# Side-chain choices in a minibinder against ribonuclease VapC

A cysteine on a strand, surrounded by loop prolines, is the most distinctive residue of this site on ribonuclease VapC from Pseudomonadota. The binder is a helical miniprotein of 88 residues. All structures and binding outcomes here come from prediction, not measurement.

Target sequence: MGNEPVIVLDTHALVWWLTGGSALSHAAKQAIAEAAQEAPVVVSAISILEIVTAVRRGRLQFARLVERWLADAHLLPELCFAPVSAEIAQLAGSLGQELHGDPADRIIAATAIILGCSLVTADEKLRTCRALTTVW

Starting binder: NKRPLTQMESEAVLIGPEAFKDMMRRFNIFKGVRKILAKYAKAGKPLELARKDVEELAKNYEGEDRAKVFQYFERLKAEMEAEIAAAQ

Predicted complex (target, then binder):
């Protein structure tokens, strides 16, 4: 059983994937579908912070309470939330200037690096990071 | 072939061994249901016809796991039917 994770989603990709996928690029949709055949899709737990913050600030809205949306996401068998370990946090702090200070981006990038995964992201800063393999 | 499961072993360390086992058990049920539905979709057959094969798969499970087989079947069937309709 080869259940090696292949892909990490950034926060926007996660939301787009779970809300119908229309905003995902064709390459992102294909990469997610292919990776999910053999292993769960991974997201960082830091994306939960980003989602709750975006909802509190009115930048993201769901048809239901964000707490219910997140609880349902945790039950999905195709999705794994990776905790932010000390190892991930340490690597995130060590990443170079191409990631310029956004702690969530640094943590998401470090998660992908440590797990050996490609990162699904539309964010230009992440897409130009040499330490990452990205898909959009 | 590189070391199989190396990346999932890293994830098991991050989330704990029992949580990892539960996650993989749920994923493997989901994957089994998805493979059955994909067979029917590839053949161009109505996805409801996959129910008999899903019932056969469900015999390998009991309790909550058996319930998950049918929950995943209904969810995935609805999602795949919507994708097929949107592609027309």
């Amino acid at each position: 059983m080869g259940n090696e994770p292949v892909i990490v989603l950034d926060t926007h990709a996660l939301v787009w994937w779970l809300t119908g996928g229309s905003a995902l690029s064709h390459a992102a949709k294909q990469a997610i579908a292919e990776a999910a055949q053999e292993a769960p899709v991974v997201v960082s737990a830091i994306s939960i912070l980003e989602i709750v913050t975006a909802v509190r600030r009115g930048r993201l809205q769901f048809a239901r309470l964000v707490e219910r949306w997140l609880a349902d996401a945790h039950l999905l068998p195709e999705l794994c939330f990776a905790p932010v370990s000390a190892e991930i946090a340490q690597l995130a702090g060590s990443l170079g200037q191409e990631l310029h200070g956004d702690p969530a981006d640094r943590i998401i990038a470090a998660t992908a690096i440590i797990l050996g995964c490609s990162l699904v992201t539309a964010d230009e800063k992440l897409r130009t990071c040499r330490a990452l393999t990205t898909v959009w | 072939n590189k070391r199989p499961l190396t990346q999932m072993e890293s994830e098991a360390v991050l989330i704990g061994p029992e949580a990892f086992k539960d996650m993989m058990r749920r994923f493997n049920i989901f994957k089994g249901v998805r493979k059955i539905l994909a067979k029917y979709a590839k053949a161009g057959k109505p996805l409801e016809l996959a129910r008999k094969d899903v019932e056969e798969l469900a015999k390998n499970y009991e309790g909550e796991d058996r319930a998950k087989v049918f929950q995943y079947f209904e969810r995935l069937k609805a999602e795949m039917e919507a994708e097929i309709a949107a592609a027309q």

That cysteine is the target's C80, and the prolines include P40, P77 and P83. At the start, binder helix 1 lies against target C80, P83 and L115. Helix 2 covers target A36, E38, P40 and P77, while helix 4 reaches target P77 and E78. Each step makes one or two substitutions in the reference, meaning the best design so far, and is compared with it.

1. Q: What do M8V in helix 1 and F30H in helix 2 do to the starting binder? A: The modelled interaction gets much weaker. Binder M8 has no stable partner, whereas F30 rests against target P77 and E78. The variant cannot be placed reliably. A smaller, more polar ring may cover the proline poorly, but the two substitutions are not separated here.

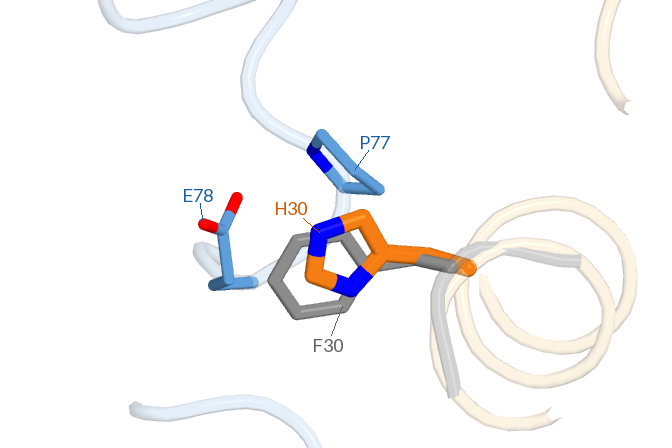
F30H beside target P77 and E78, with the old side chain gray, the new one orange and target residues blue. Here and below, any dashes link polar atoms that lie close in one sampled model; the text goes by what most predictions agree on, which may be fewer bonds.

2. Q: How does the binder fare with R34S in helix 2 and A50G in helix 3? A: Its modelled interaction is far weaker, with no trustworthy binding arrangement. Binder R34 hydrogen-bonds to the backbone of target A36, while A50 makes no consistent contact. Serine is probably too short for that bond, and glycine may loosen its helix, so either could contribute.

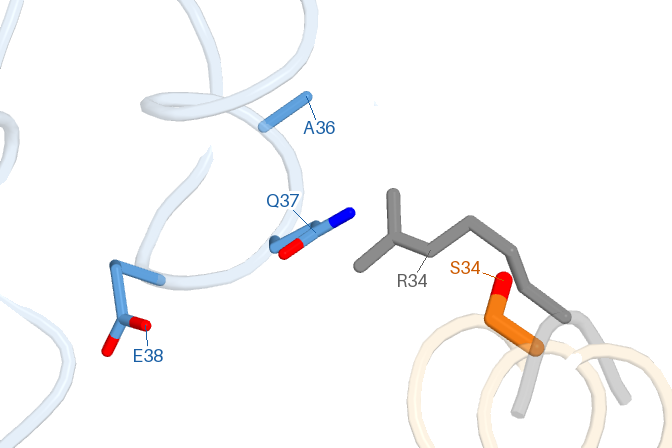
R34S with target A36, Q37 and E38.

3. Q: What follows from K31Y alone, in helix 2? A: The modelled interaction weakens sharply. Binder K31 forms a salt bridge with target E38, and with tyrosine in its place the docking becomes uncertain. The likely cost is the positive charge, which a neutral aromatic ring cannot supply.

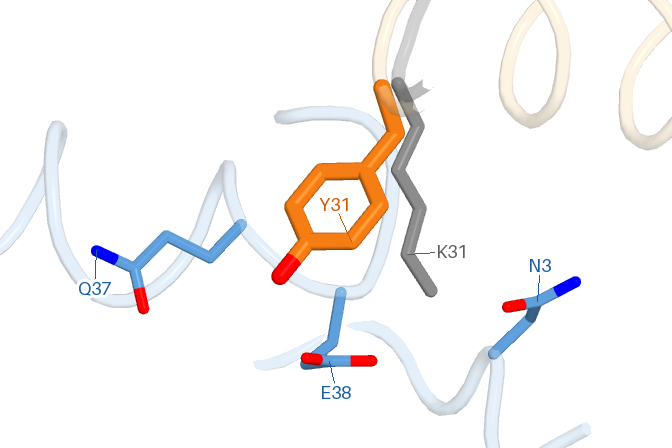
K31Y overlaid on the reference pose, near target N3, Q37 and E38.

4. Q: What is the effect of S10I in helix 1? A: The modelled interaction gets much stronger, and this variant becomes the reference. Serine only grazes target L115, but isoleucine settles against it, plausibly shielding more nonpolar surface from water. Along the same helix, binder Q7 gains a hydrogen bond to the backbone of target V6, and binder L14 meets target I88.

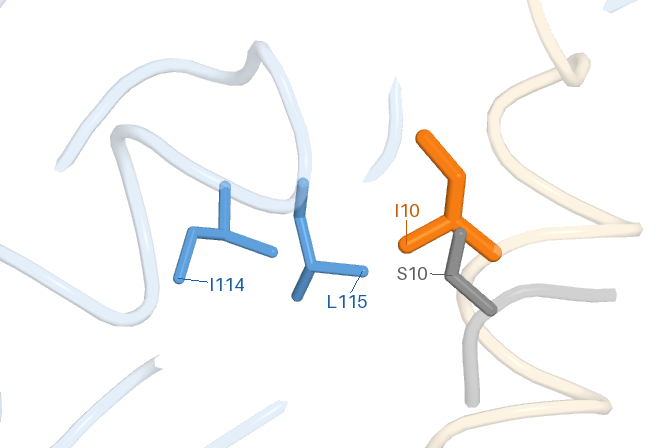
S10I beside target I114 and L115.

5. Q: What happens when helix 2 takes both R26Y and R34F? A: A much weaker modelled interaction results, without a dependable pose. In the reference, binder R26 only brushes target P77, while binder R34 hydrogen-bonds to the backbone of target A36 and Q37. Phenylalanine cannot donate those bonds, although the tyrosine may also be responsible.

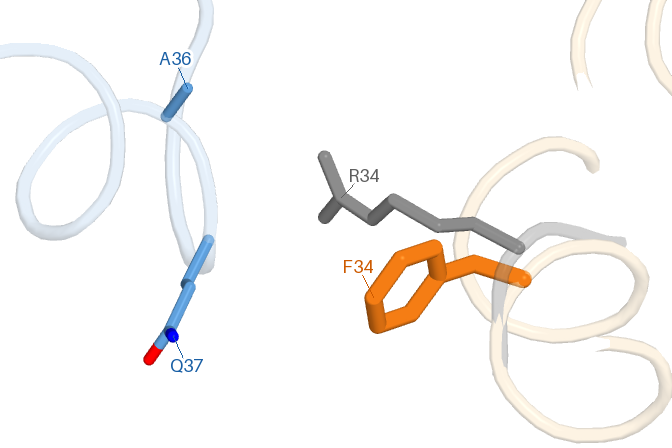
R34F overlaid on the reference pose, with target A36 and Q37.

6. Q: How do Q7D in helix 1 and Y72W in helix 4 compare with the reference? A: They weaken the modelled interaction greatly. Binder Q7 hydrogen-bonds to the backbone of target V6 and G116, and binder Y72 leans on target P77. The variant has no convincing placement. Aspartate is shorter and lacks glutamine's donor group, and tryptophan may crowd the proline, but their shares are unknown.

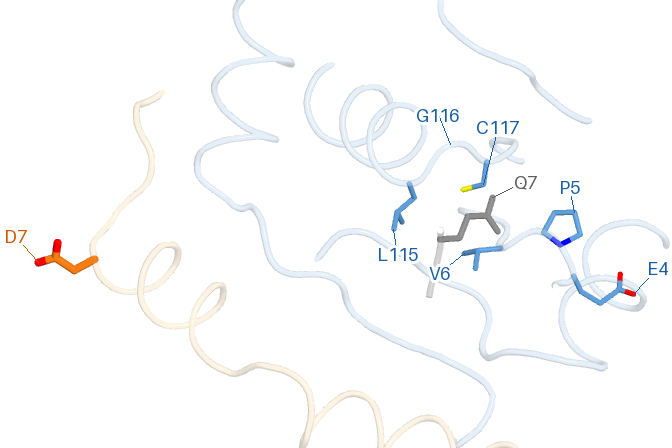
Q7D overlaid on the reference pose, among target E4, V6, G116 and C117.

7. Q: What does I15L, an exchange of isomers in helix 1, do? A: The modelled interaction gets weaker. Isoleucine touches both target C80 and P83, whereas leucine keeps only C80. Neighbouring binder L14 also loses target P83 and picks up L115. Branching close to the backbone seems to fit this surface better.

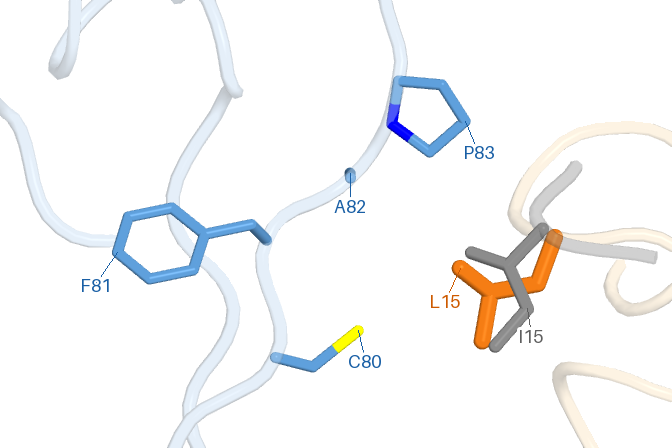
I15L with target C80, F81, A82 and P83.

8. Q: What comes of K31V in helix 2? A: The modelled interaction becomes far weaker. Valine cannot reproduce the salt bridge to target E38, and no reliable complex emerges. Since a small neutral residue fares like the large one in step 3, the position probably needs lysine's charge and reach.

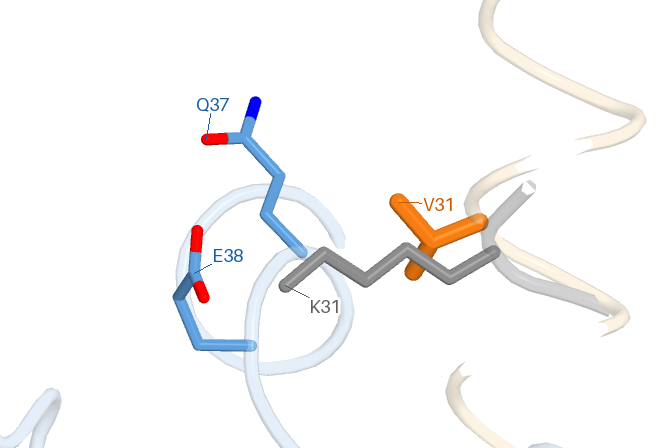
K31V overlaid on the reference pose, near target Q37 and E38.

9. Q: How does pairing E11Y in helix 1 with M23F in helix 2 turn out? A: The pair weakens the modelled interaction. Binder E11 skims target V6, V42, C80 and L115, while tyrosine presses against target P40, V42, C80 and L115. Phenylalanine keeps methionine's partners, target P40 and C80. Despite gains elsewhere, binder I15 loses target C80, and binder M24 and F27 lose target P40, suggesting that one or both rings displace their neighbours.

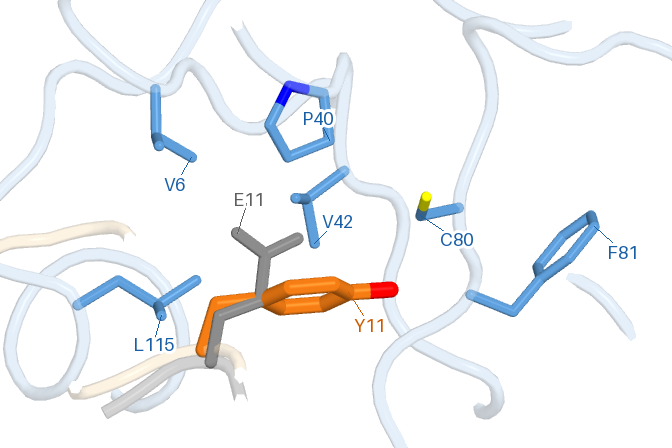
E11Y among target P40, V42, C80 and L115.

10. Q: What does F27W in helix 2 change? A: It makes the modelled interaction much weaker. Phenylalanine lies across target E38, A39, P40 and E78, and tryptophan trades E78 for Q37. In helix 1, binder Q7 loses its bond to target V6, and binder L14 leaves target P83 and I88 for L115. The larger ring may disturb how the whole binder sits.

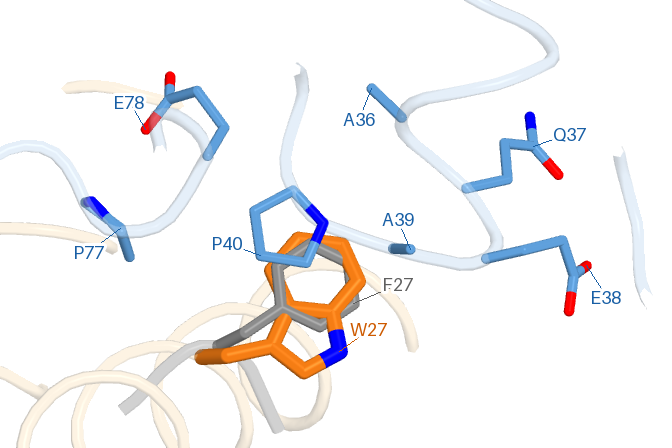
F27W with target Q37, E38, A39, P40 and E78.

11. Q: How does F27L fare at the same position? A: Here too the modelled interaction is far weaker. The variant cannot be positioned with confidence, so leucine's contacts are unknown. Together with step 10, this suggests that the surface around target A39 and P40 suits a flat ring of phenylalanine's size.

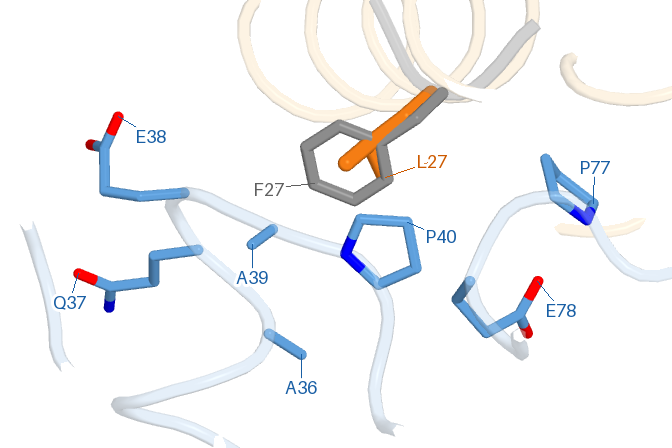
F27L overlaid on the reference pose, beside target E38, A39, P40 and E78.

12. Q: What is the result of R26L in helix 2? A: The modelled interaction weakens greatly. Arginine and leucine both make only glancing contact with target P77, so the local contacts do not explain the drop. Farther away, binder Q7 loses its hydrogen bond to target V6, and binder L14 exchanges target P83 for L115.

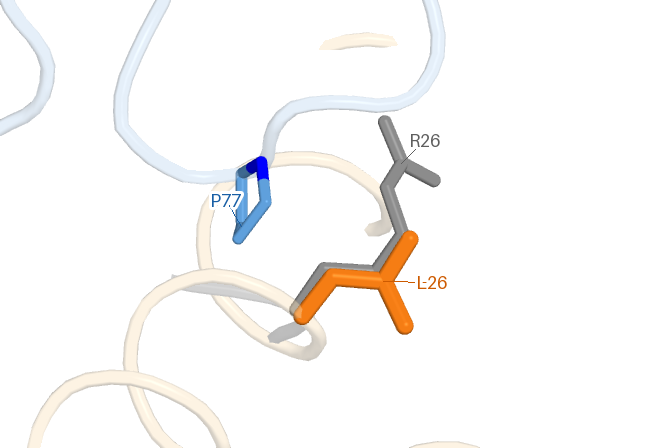
R26L beside target P77.

13. Q: What does F30I do in helix 2? A: It leaves the modelled interaction much weaker and the pose unresolved. Phenylalanine covers target P77 and E78, and aromatic faces often stack well on proline. Isoleucine is nonpolar but has no such face, so hydrophobicity alone appears insufficient.

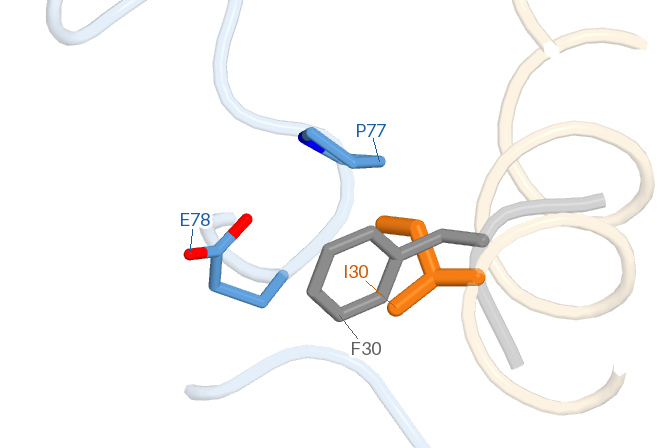
F30I overlaid on the reference pose, with target P77 and E78.

14. Q: What happens with I10K in helix 1 and R26A in helix 2? A: The modelled interaction gets stronger, and both substitutions enter the reference. Lysine keeps isoleucine's contact with target L115, presumably through its hydrocarbon stem, while alanine, like arginine, hardly meets target P77. Binder Q7, M8 and L14 gain contacts with target C117, V6 and L115, respectively. Neither substitution can be credited alone.

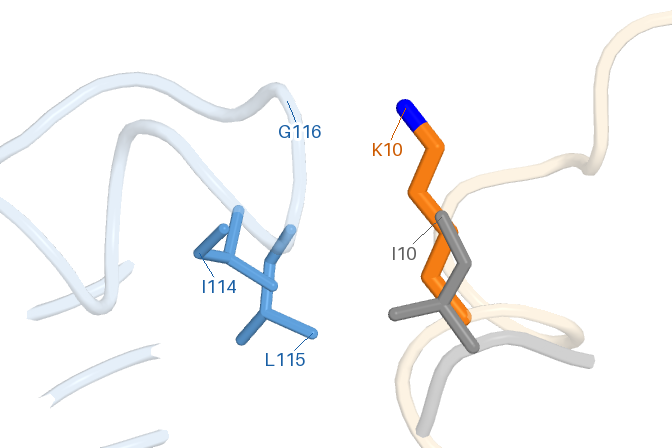
I10K with target I114, L115 and G116.

15. Q: How does M23H in helix 2 compare with the reference? A: Its modelled interaction is weaker. Histidine retains methionine's contacts with target P40 and C80, adds P77, and hydrogen-bonds to the backbone of target P77 and L79. However, binder I15 loses target P83. Burying a rigid, polar ring may cost more than the new bonds return.

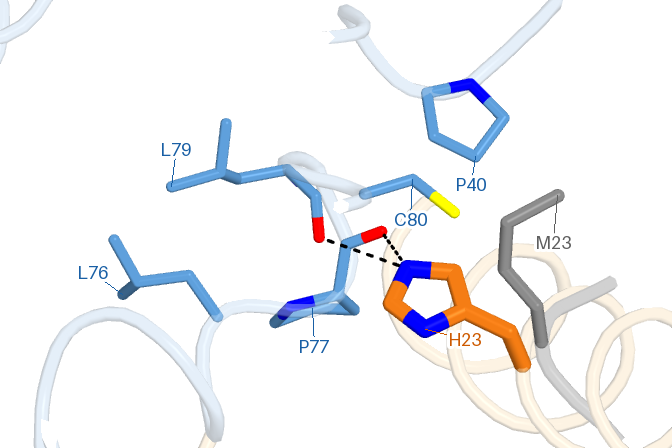
M23H among target P40, P77, L79 and C80.

16. Q: What follows from Q7R and M8I, side by side in helix 1? A: The modelled interaction gets far weaker, and the binder shifts position. Glutamine nestles among target E4, V6 and C117, bonding to the backbone of V6 and G116, whereas arginine meets only target P5. Methionine touches target V6 and A39, but isoleucine finds no lasting partner. Either loss could unseat this end of the helix.

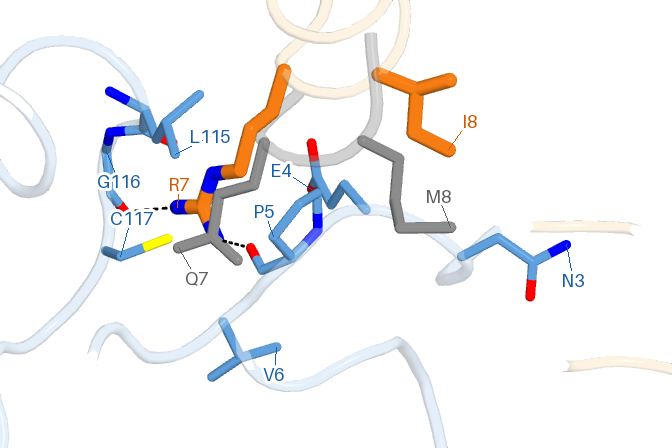
Q7R and M8I with target E4, P5, V6, G116 and C117.

17. Q: What is the effect of E11L in helix 1? A: It strengthens the modelled interaction and is carried into the reference. Where glutamate only skirts a nonpolar patch, leucine fits against target V42 and L115. Binder Q7 adds a backbone hydrogen bond to target E4 and contact with G116, and binder R75 reaches target L76. Leucine probably fills the patch without burying a charge or bringing the bulk of step 9's tyrosine.

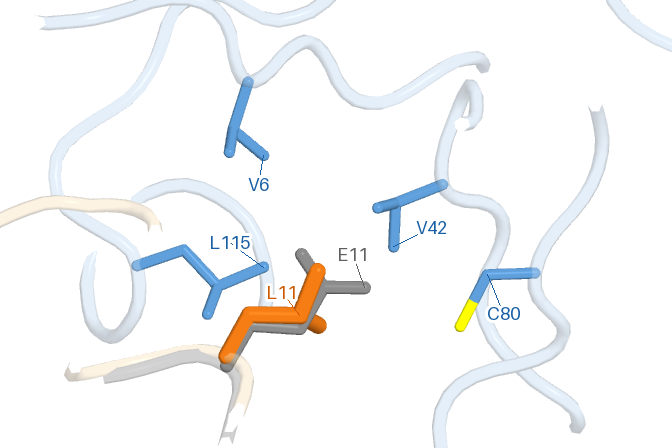
E11L among target V6, V42, C80 and L115.

18. Q: How do K10Y in helix 1 and F27M in helix 2 fare together? A: The modelled interaction becomes much weaker. Tyrosine keeps target L115, adds I114 and hydrogen-bonds to target E87. Methionine holds target A39 and P40 but gives up E38 and E78, and binder Q7 loses its hold on target E4. Steps 10 and 11 make the missing phenylalanine a likely cause, though tyrosine is not tested alone.

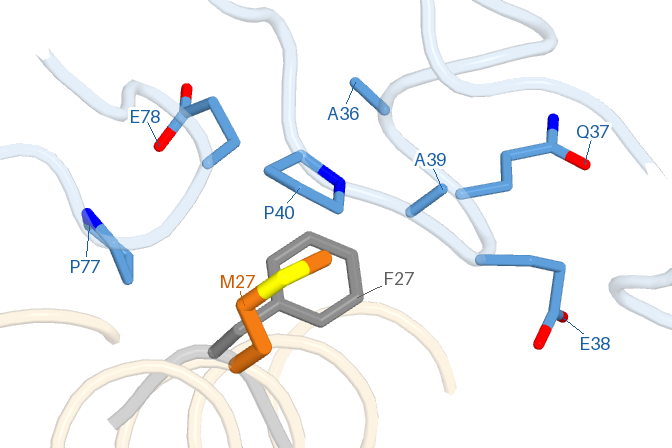
F27M with target E38, A39, P40 and E78.

19. Q: What does L14I in helix 1 do? A: The modelled interaction stays about the same, and the reference keeps leucine. Both isomers lie against target P83, I88 and L115, so this patch seems to accept either branching pattern.

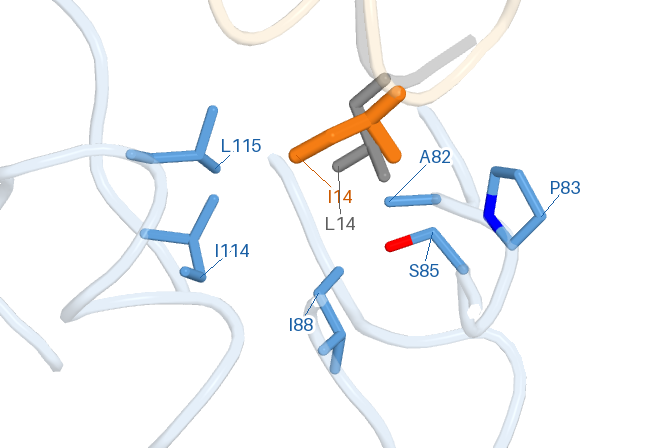
L14I beside target P83, I88 and L115.

The best design is the reference from step 17, which differs from the start by S10K, E11L and R26A. Its modelled interaction is much stronger than the starting binder's, and its interface is predicted with confidence.

Final binder: NKRPLTQMEKLAVLIGPEAFKDMMRAFNIFKGVRKILAKYAKAGKPLELARKDVEELAKNYEGEDRAKVFQYFERLKAEMEAEIAAAQ

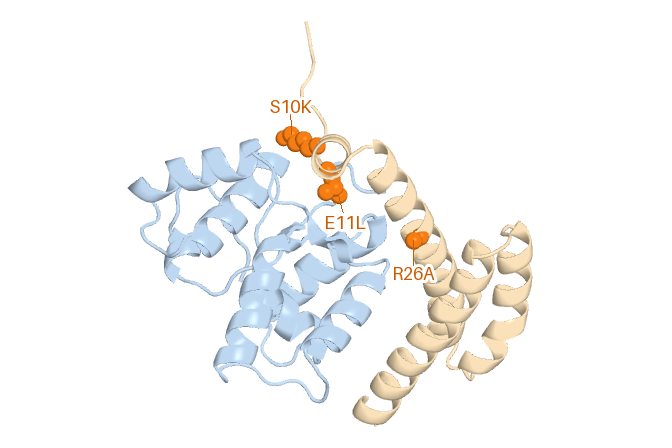
The final complex, with the target pale blue, the binder pale orange and the side chains that differ from the start as orange spheres.

On binder helix 1, the predictions favor aliphatic surface facing target V42, C80, P83, I88 and L115. That means leucine at position 11, leucine or isoleucine at 14, isoleucine at 15, and a side chain at 10 long enough to lie against target L115. Binder Q7 and M8 appear to secure this helix through hydrogen bonds to the target backbone and nonpolar contact, though neither is varied alone.

On helix 2, they favor methionine at 23 against target P40 and C80, phenylalanines at 27 and 30 over target P40 and P77, and lysine at 31 opposite target E38. Binder R34 supplies hydrogen bonds to the target backbone, and Y72 and R75 of helix 4 engage target P77 and E78, but their individual worth is untested. Alanine is accepted at binder position 26 alongside K10, whereas leucine there fares badly alongside I10.

The predictions argue against removing the charge at binder position 31, replacing either phenylalanine, or adding rings simply to gain contacts, since those gains can come with losses elsewhere in the interface.